How does a small protein grip a surface where greasy side chains lie among charged ones? Covering nonpolar groups is generally favorable, but covering a charge takes away its water, and something must make up for the loss. That is the problem posed by this site on a bacterial BLUF domain-containing protein, which spans helices and neighboring loops.

The target sequence is: MTSDESVGDLVHYIYASAATEEFTPEELDELLSVARWNNEELGVTGMLLYEKGSFFQILEGRPEVVGPLYEKISADKRHSKLIKLIFEPIEARSFANWSMGRAAVSTKQLSEIEGLNDFFQSGRCFTELDDGRAKKLLQSFKEGRWRAAIGE

The binder, a 65-residue miniprotein, starts as: MKLTKKEMKAIAKRLANATDEEIKEIAKEYGLVFSPNIIMIIKNYGSKAAYYLVKKAYELMEAQQ

Structure prediction before any mutation:
């Protein structure tokens, strides 16, 4: 029953972007509050990371919902660079507990992730991720202490 | 200045349907200043977001008086 309900009706969109201006903590709180309201209405779940002017974002939901949401965000010219990293069907939500979760992680903490050490130590931001590194970053936040860092 | 709930909803609707420059001008009419990031949130999420942000900005201005 569970696998039938998940397959074919769920996708995730994973993307990175660079903000034209850095977000203050207050502005991030505003973004998260607004995204949570919107995502709850749409049946969207996910999480984001923000570090030094760039975002890594995961949206989960039905394709007819997540697709238009992504298109609206991507049309905003205040992103200096927006990179679609992964769009694919999924069998189940990985972040079902959150309409929009956030893990407040530093560059130092990100460089502790297996397979991403050199990437973040070199000072590269999320918009410089390739698909393989993006998958590894996603997988890191699905379980363990990294998942435990996700909050509201 | 004091805004009623109906006025804040009307402002929010105007903001949600406005260009970036219009948002700045509308905000000035009511003594509000929105950063480019806040304008982006309004543009991405529409009038409900605009209402929340107008209300919060107004409350913050009063708290800092």
């Amino acid at each position: 029953m569970t696998s039938d309900e998940s397959v074919g009706d769920l996708v995730h969109y994973i993307y990175a972007s660079a903000a034209t201006e850095e977000f203050t903590p207050e502005e991030l709180d505003e973004l998260l509050s607004v995204a949570r309201w919107n995502n709850e209405e749409l049946g969207v779940t996910g999480m984001l990371l923000y570090e030094k002017g760039s975002f890594f974002q995961i949206l989960e939901g039905r394709p007819e919902v997540v697709g238009p949401l992504y298109e609206k965000i991507s049309a905003d010219k205040r992103h200096s660079k927006l990179i679609k990293l992964i769009f694919e069907p999924i069998e189940a939500r990985s972040f079902a507990n959150w309409s929009m979760g956030r893990a407040a992680v530093s560059t130092k903490q990100l460089s502790e992730i297996e397979g991403l050490n050199d990437f973040f130590q070199s000072g590269r931001c999320f918009t410089e991720l390739d698909d393989g590194r993006a998958k590894k970053l996603l997988q890191s936040f699905k379980e363990g202490r990294w998942r435990a860092a996700i909050g509201e | 200045m004091k805004l009623t709930k109906k006025e804040m909803k009307a402002i929010a609707k105007r903001l949600a349907n406005a260009t970036d420059e219009e948002i700045k001008e509308i905000a000035k009419e009511y003594g509000l200043v929105f950063s480019p990031n806040i304008i982006m949130i309004i543009k991405n999420y529409g009038s409900k977001a605009a209402y929340y942000l107008v209300k919060k900005a107004y409350e913050l201005m009063e708290a800092q008086q």

Every structure here is a computed model, and every binding outcome is a prediction drawn from such models. Each step is compared with the parent sequence, the best design up to that point.

## Positions 53 and 56

What happens when L53Q and K56W are made together in the binder's fourth helix? Leu53 and Lys56 both lie against the target's Glu30, and the lysine forms a salt bridge with it.

Predicted binding is greatly reduced, and the parent sequence stays. No reliable bound arrangement emerges. Losing the charge pair, adding a bulky ring or making position 53 polar could each contribute.

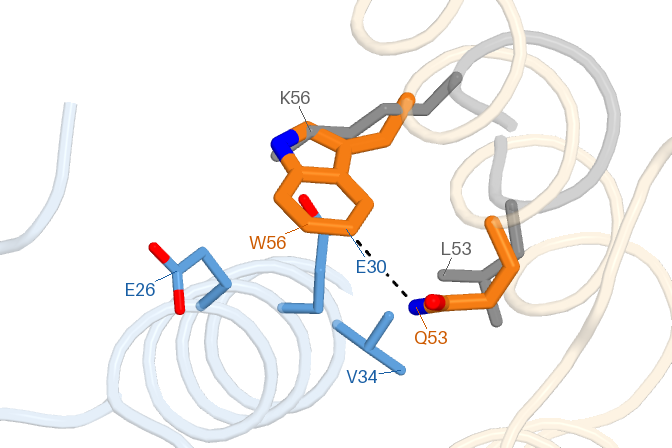
K56W and L53Q near target Glu26, Glu30 and Val34, with old side chains in gray, new ones in orange and target residues in blue. These views use one predicted model apiece and draw its polar contacts as dashes; the discussion ignores those that don't recur across predictions.

## Position 44

Asn44, in the binder's third helix, only grazes the target's Lys72, Ile73 and Asp76. What does N44V do?

The replacement is expected to enhance affinity, and it joins the parent sequence. Val44 rests against Ile73 and Asp76, with a backbone hydrogen bond to Lys72. A compact nonpolar group probably suits the neighboring isoleucine better than an amide does.

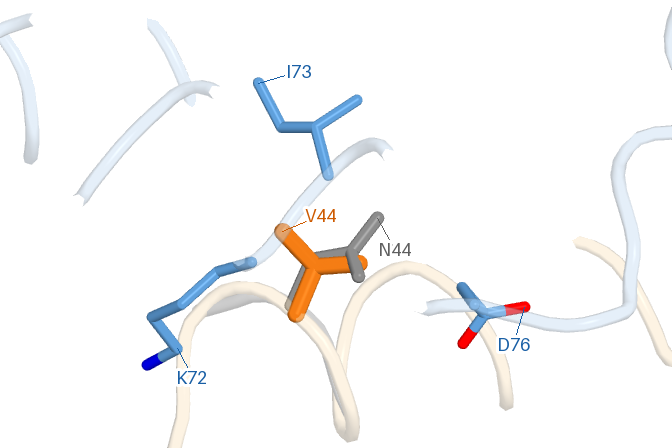
N44V beside target Lys72, Ile73 and Asp76.

## Positions 41 and 56

How does the binder respond to I41L with K56L? Ile41 sits against the target's Glu30, Leu31 and Val34, while Lys56 pairs with Glu30.

Predicted affinity is lower, so neither is kept. Leu41 touches the same residues, and Leu56 still reaches Glu30 but cannot form a salt bridge. The binder's Asn37 also loses packing against Glu27, and Val44 against Asp76. The missing charge is a plausible cause, though the altered branching at 41 may matter too.

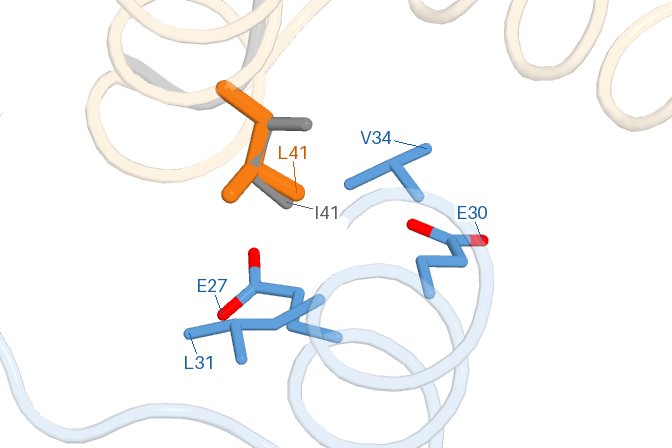
I41L among target Glu27, Glu30, Leu31 and Val34.

## Position 37

Near the start of the third helix, Asn37 hydrogen-bonds to the target's Glu27 and to the backbone of Glu21 and Glu22, and it touches Phe23. What follows from N37S?

The predicted effect is negative, and asparagine stays. Ser37 touches Phe23 and Glu27 but makes none of those hydrogen bonds. An amide can donate and accept at once, and the shorter hydroxyl side chain apparently cannot span the same partners.

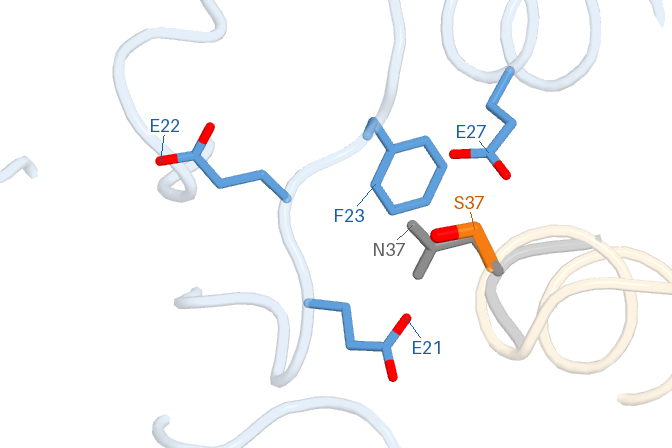
N37S with target Glu21, Glu22, Phe23 and Glu27.

## Position 36

Pro36 opens the third helix and leans on the target's Glu21. What would you expect of P36D?

Predicted binding is essentially unchanged, and the parent sequence keeps proline. Asp36 puts a negative charge close to Glu21. Water may screen the repulsion, or aspartate's general suitability for the first turn of a helix may offset it.

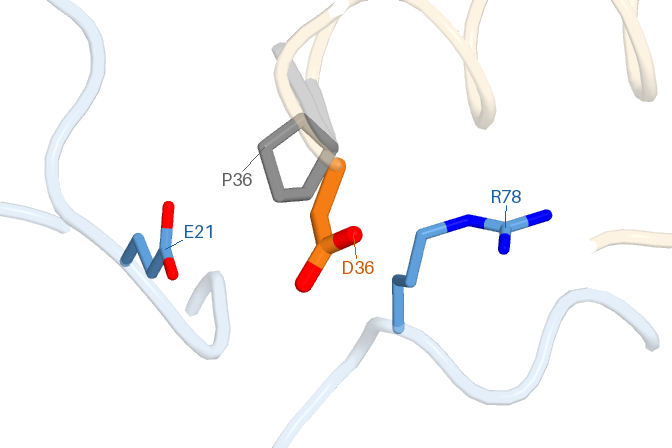
P36D near target Glu21 and Arg78.

## Positions 45 and 48

What if Y45L is combined with K48W? Tyr45 covers the target's Val34, Ala35 and Asn38, while Lys48, in the fourth helix, touches Trp37 and makes a salt bridge with Glu41.

The modelled interface deteriorates sharply, and both are discarded. With no dependable placement of the binder, there are no new contacts to inspect. A ring is lost at one position and a charge traded for bulk at the other, and this step cannot separate their effects.

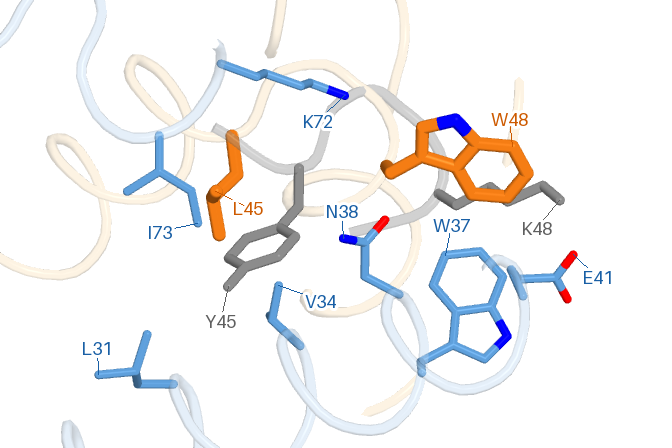
Y45L and K48W with target Leu31, Val34, Trp37, Asn38, Glu41, Lys72 and Ile73.

## Position 52

Tyr52, on the fourth helix, hydrogen-bonds to the target's Ser33 and lies across Ser33, Val34 and Trp37. How does Y52K fare?

Predicted affinity stays about level, and tyrosine remains. Lys52 retains only the contact with Trp37. The lost contacts may be worth little, or a positive charge near this acidic surface may compensate for them.

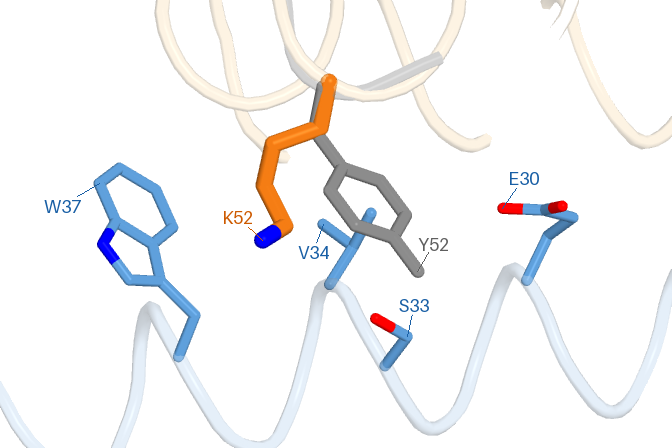
Y52K beside target Glu30, Ser33, Val34 and Trp37.

## Position 41

Ile41 faces the target's Leu31 and Val34, with Glu30 alongside. What does a lysine do there, in I41K?

It is expected to reduce affinity severely, so isoleucine stays. The binder has no convincing position on the target. Despite the nearby glutamate, the likely trouble is that a charged group would have to shed water against nonpolar side chains.

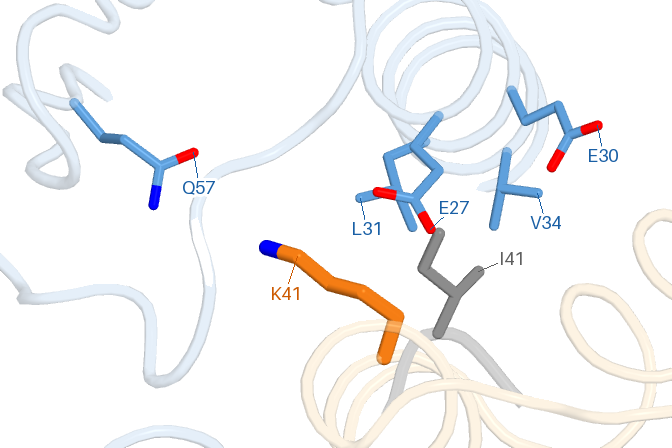
I41K with target Glu27, Glu30, Leu31, Val34 and Gln57.

## Position 38

Another isoleucine of the third helix, Ile38, rests on the target's Glu27 and Glu30. What about I38R?

Predicted binding is greatly improved, and Arg38 enters the parent sequence. It still lies against Glu27 and now forms salt bridges with both glutamates, while the binder's Tyr52 gains contact with Glu30. Arginine's broad, positive tip probably satisfies carboxylates that isoleucine could only cover. Compare position 41: a similar replacement meets different neighbors just one helical turn away.

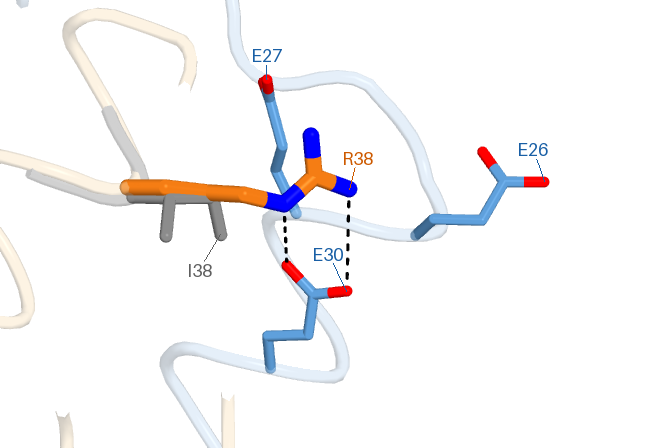
I38R facing target Glu26, Glu27 and Glu30.

## Position 20

From a binder loop, Asp20 forms salt bridges with the target's Lys77 and Arg78. What comes of neutralizing it with D20N?

The predicted effect is negligible, and aspartate is retained. Asn20 touches Arg78, with both salt bridges gone. Charge pairs between loops may be worth little if water competes freely for them.

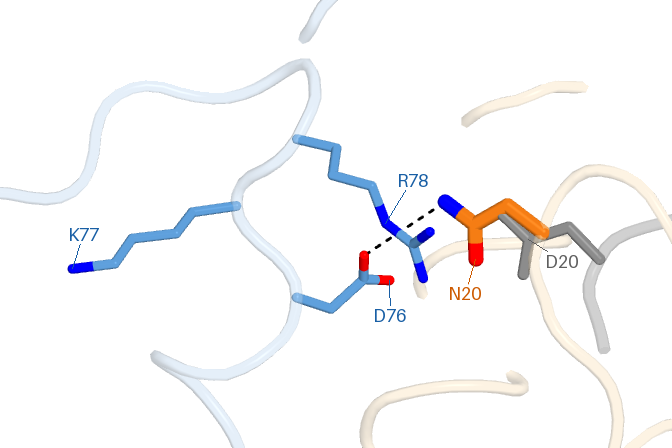
D20N near target Asp76, Lys77 and Arg78.

## Position 38 again

Arg38 bridges the target's Glu27 and Glu30. What happens when R38G removes the side chain?

Predicted affinity is much lower, and arginine stays. Gly38 has no lasting contact with the target. The loss of the salt bridges probably explains much of this, and glycine's flexibility may also loosen the helix.

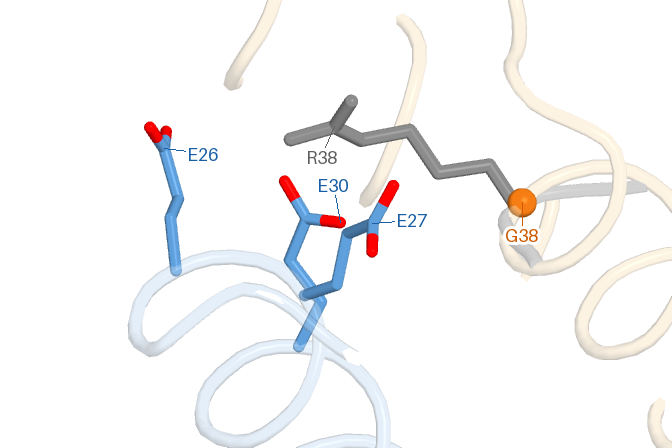
R38G opposite target Glu26, Glu27 and Glu30.

## Positions 37 and 41

What is the effect of N37A together with I41A? Asn37 hydrogen-bonds to the target's Glu27 and its Glu21–Glu22 backbone, and Ile41 meets Glu30, Leu31 and Val34.

The modelled interface deteriorates markedly, and the pair is dropped. Ala37 touches Phe23 and Glu27 without hydrogen bonds, and Ala41 reaches only Val34. Nearby contacts shift too: the binder's Ser35 loses its hydrogen bond to Glu27, and Pro36 leaves Glu21. Polar anchoring and nonpolar packing are weakened at once, so either or both may be responsible.

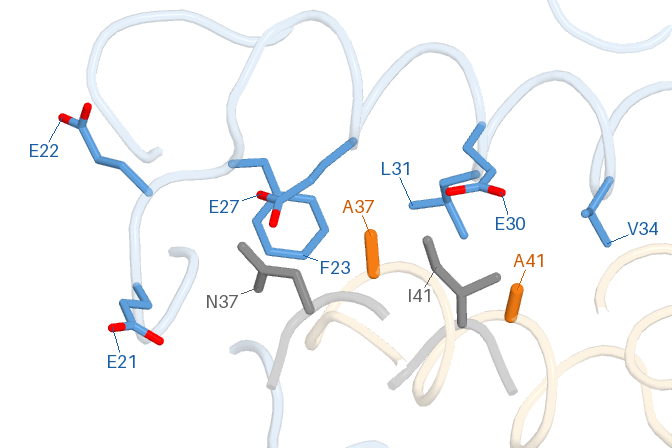
N37A and I41A with target Glu21, Glu22, Phe23, Glu27, Glu30, Leu31 and Val34.

## Positions 45 and 49

Tyr45 lies over the target's Val34, Ala35 and Asn38, and Ala49, in the fourth helix, also meets Val34. What do Y45L and A49G do together?

Predicted binding is about the same, leaving the parent sequence as it is. Leu45 keeps Val34 and Asn38, while Gly49 scarcely reaches Val34. The binder's Lys48 picks up Asn38 and its Tyr51 picks up Trp37, perhaps in compensation. Leucine is thus tolerable at 45 in this setting, which casts some suspicion on K48W in the earlier pairing without proving it responsible.

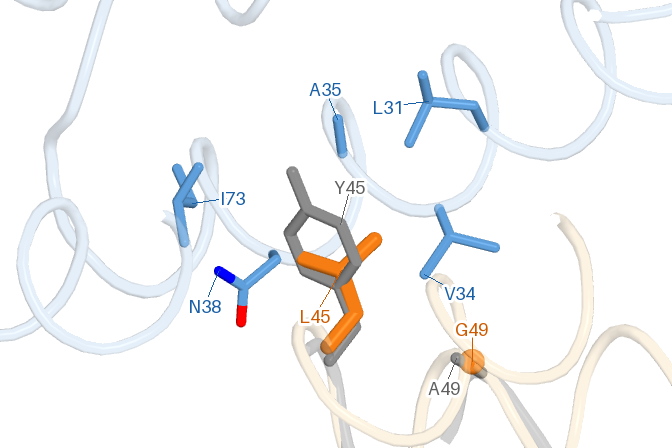
Y45L and A49G with target Leu31, Val34, Ala35, Asn38 and Ile73.

## Position 35

Ser35, in the loop leading into the third helix, hydrogen-bonds to the target's Glu27. Tyrosine also carries a hydroxyl, so how does S35Y behave?

The predicted effect is strongly negative, and serine stays. Tyr35 hardly touches Glu27, and the hydrogen bond is gone. A hydroxyl at the far end of a ring is presumably misplaced for this partner.

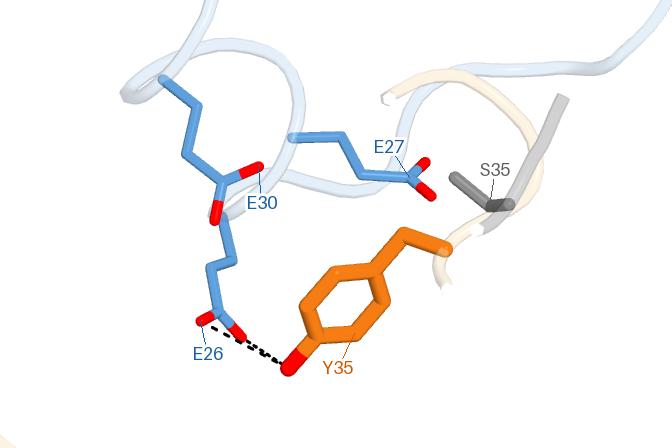
S35Y near target Glu26, Glu27 and Glu30.

## Positions 37 and 38

What results from N37F with R38D? Asn37 hydrogen-bonds to the target's loop backbone and Glu27, and Arg38 pairs with Glu27 and Glu30.

The combination is expected to reduce affinity drastically and is set aside. No trustworthy complex is obtained. Phenylalanine cannot supply the amide's hydrogen bonds, and aspartate would face like charges, so both are plausible causes.

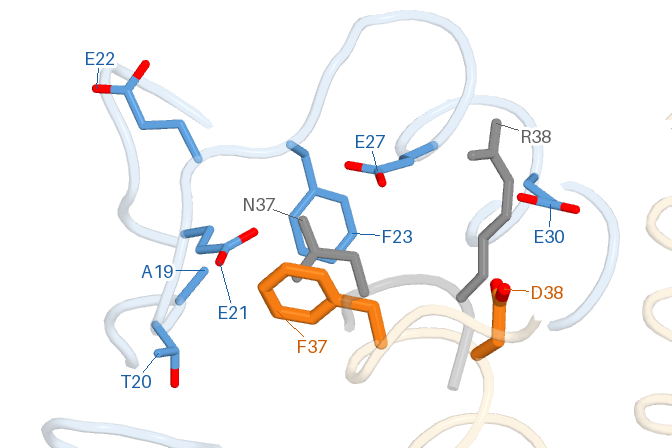
N37F and R38D with target Ala19, Thr20, Glu21, Glu22, Phe23, Glu27 and Glu30.

## Position 49

Ala49 presents only a methyl group to the target's Val34. What does the larger side chain of A49L bring?

Predicted binding is heavily reduced, and alanine remains. Leu49 reaches both Val34 and Trp37, but the binder's Tyr52 loses Val34 and its Lys56 no longer packs against Glu30. The extra bulk may wedge the fourth helix away, a reading consistent with the tolerance of glycine alongside Y45L.

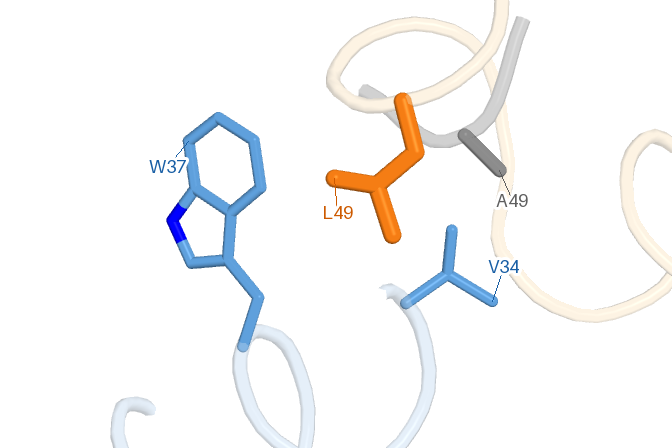
A49L beside target Val34 and Trp37.

## Positions 38 and 53

Arg38 pairs with the target's Glu27 and Glu30, and Leu53 rests on Glu30. How do R38A and L53I play out?

Predicted affinity is far lower, so neither is adopted. Ala38 makes no persistent contact, Ile53 only brushes Glu30, and the binder's Asp20 loses its salt bridge with Lys77. Alanine suits helices well, so the resemblance to R38G points toward the missing arginine, although L53I may add to the loss.

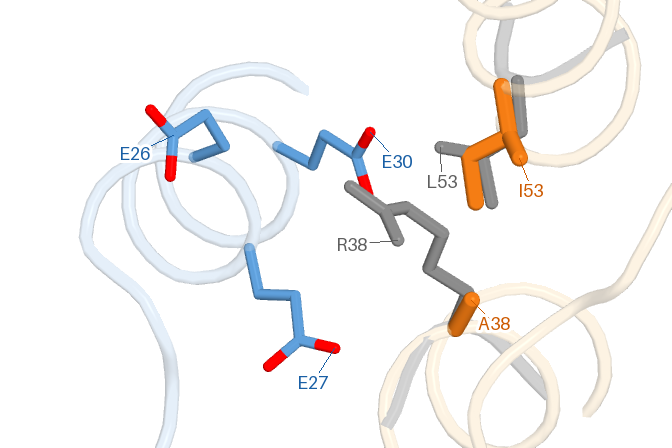
R38A and L53I with target Glu26, Glu27 and Glu30.

## Positions 24 and 36

Lys24, in the binder's second helix, has no regular contact with the target, while Pro36 touches the target's Glu21. What happens with K24Q and P36D together?

Predicted binding is improved, and both pass into the parent sequence. Gln24 likewise makes no regular contact, and Asp36 again sits near the like charge of Glu21, so the contacts do not explain the gain. P36D alone made little difference earlier, but that parent lacked Arg38, so neither replacement can be given the credit.

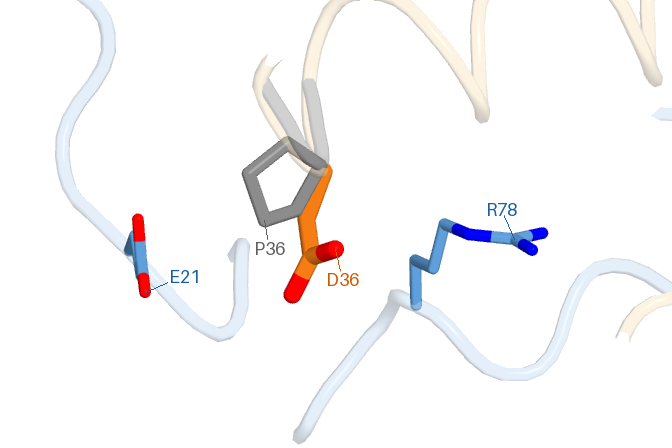
P36D with target Glu21 and Arg78.

## The resulting design

The best design carries K24Q, P36D, I38R and N44V. Its predicted binding is much better than that of the starting design, and its interface is modelled with confidence.

Its sequence is: MKLTKKEMKAIAKRLANATDEEIQEIAKEYGLVFSDNRIMIIKVYGSKAAYYLVKKAYELMEAQQ

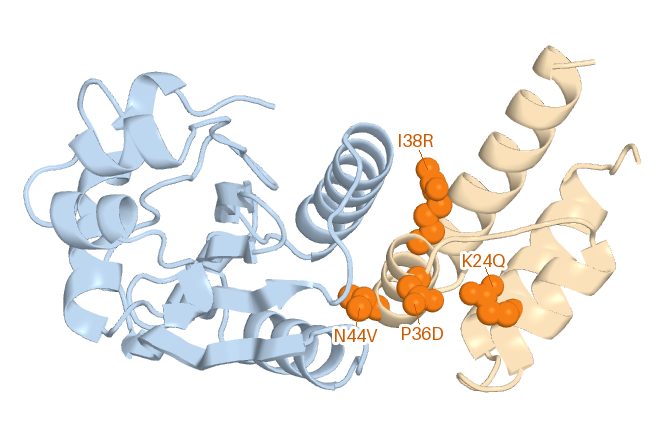
The whole final complex, with the target in pale blue, the binder in pale orange and the side chains that differ from the start as orange spheres.

So what does this target want from a binder? The predictions favor a third helix that matches polar and nonpolar patches turn by turn. The target's Glu27 and Glu30 are best met by arginine at binder position 38. Serine at 35 and asparagine at 37 supply closely placed hydrogen bonds to Glu27, with the asparagine also holding the backbone of Glu21 and Glu22.

Farther along, the predictions favor nonpolar side chains: isoleucine at 41 against the target's Leu31 and Val34, valine at 44 against Ile73, and something small at 49 opposite Val34. Lysine at 56 seems worth keeping for Glu30, though it was only replaced in pairs. There is more latitude at 20, 36 and 52, and at 45 when 49 changes with it. The models argue against a charge at 41, bulk at 35 or 49, the loss of the amide at 37, and a short or acidic side chain at 38.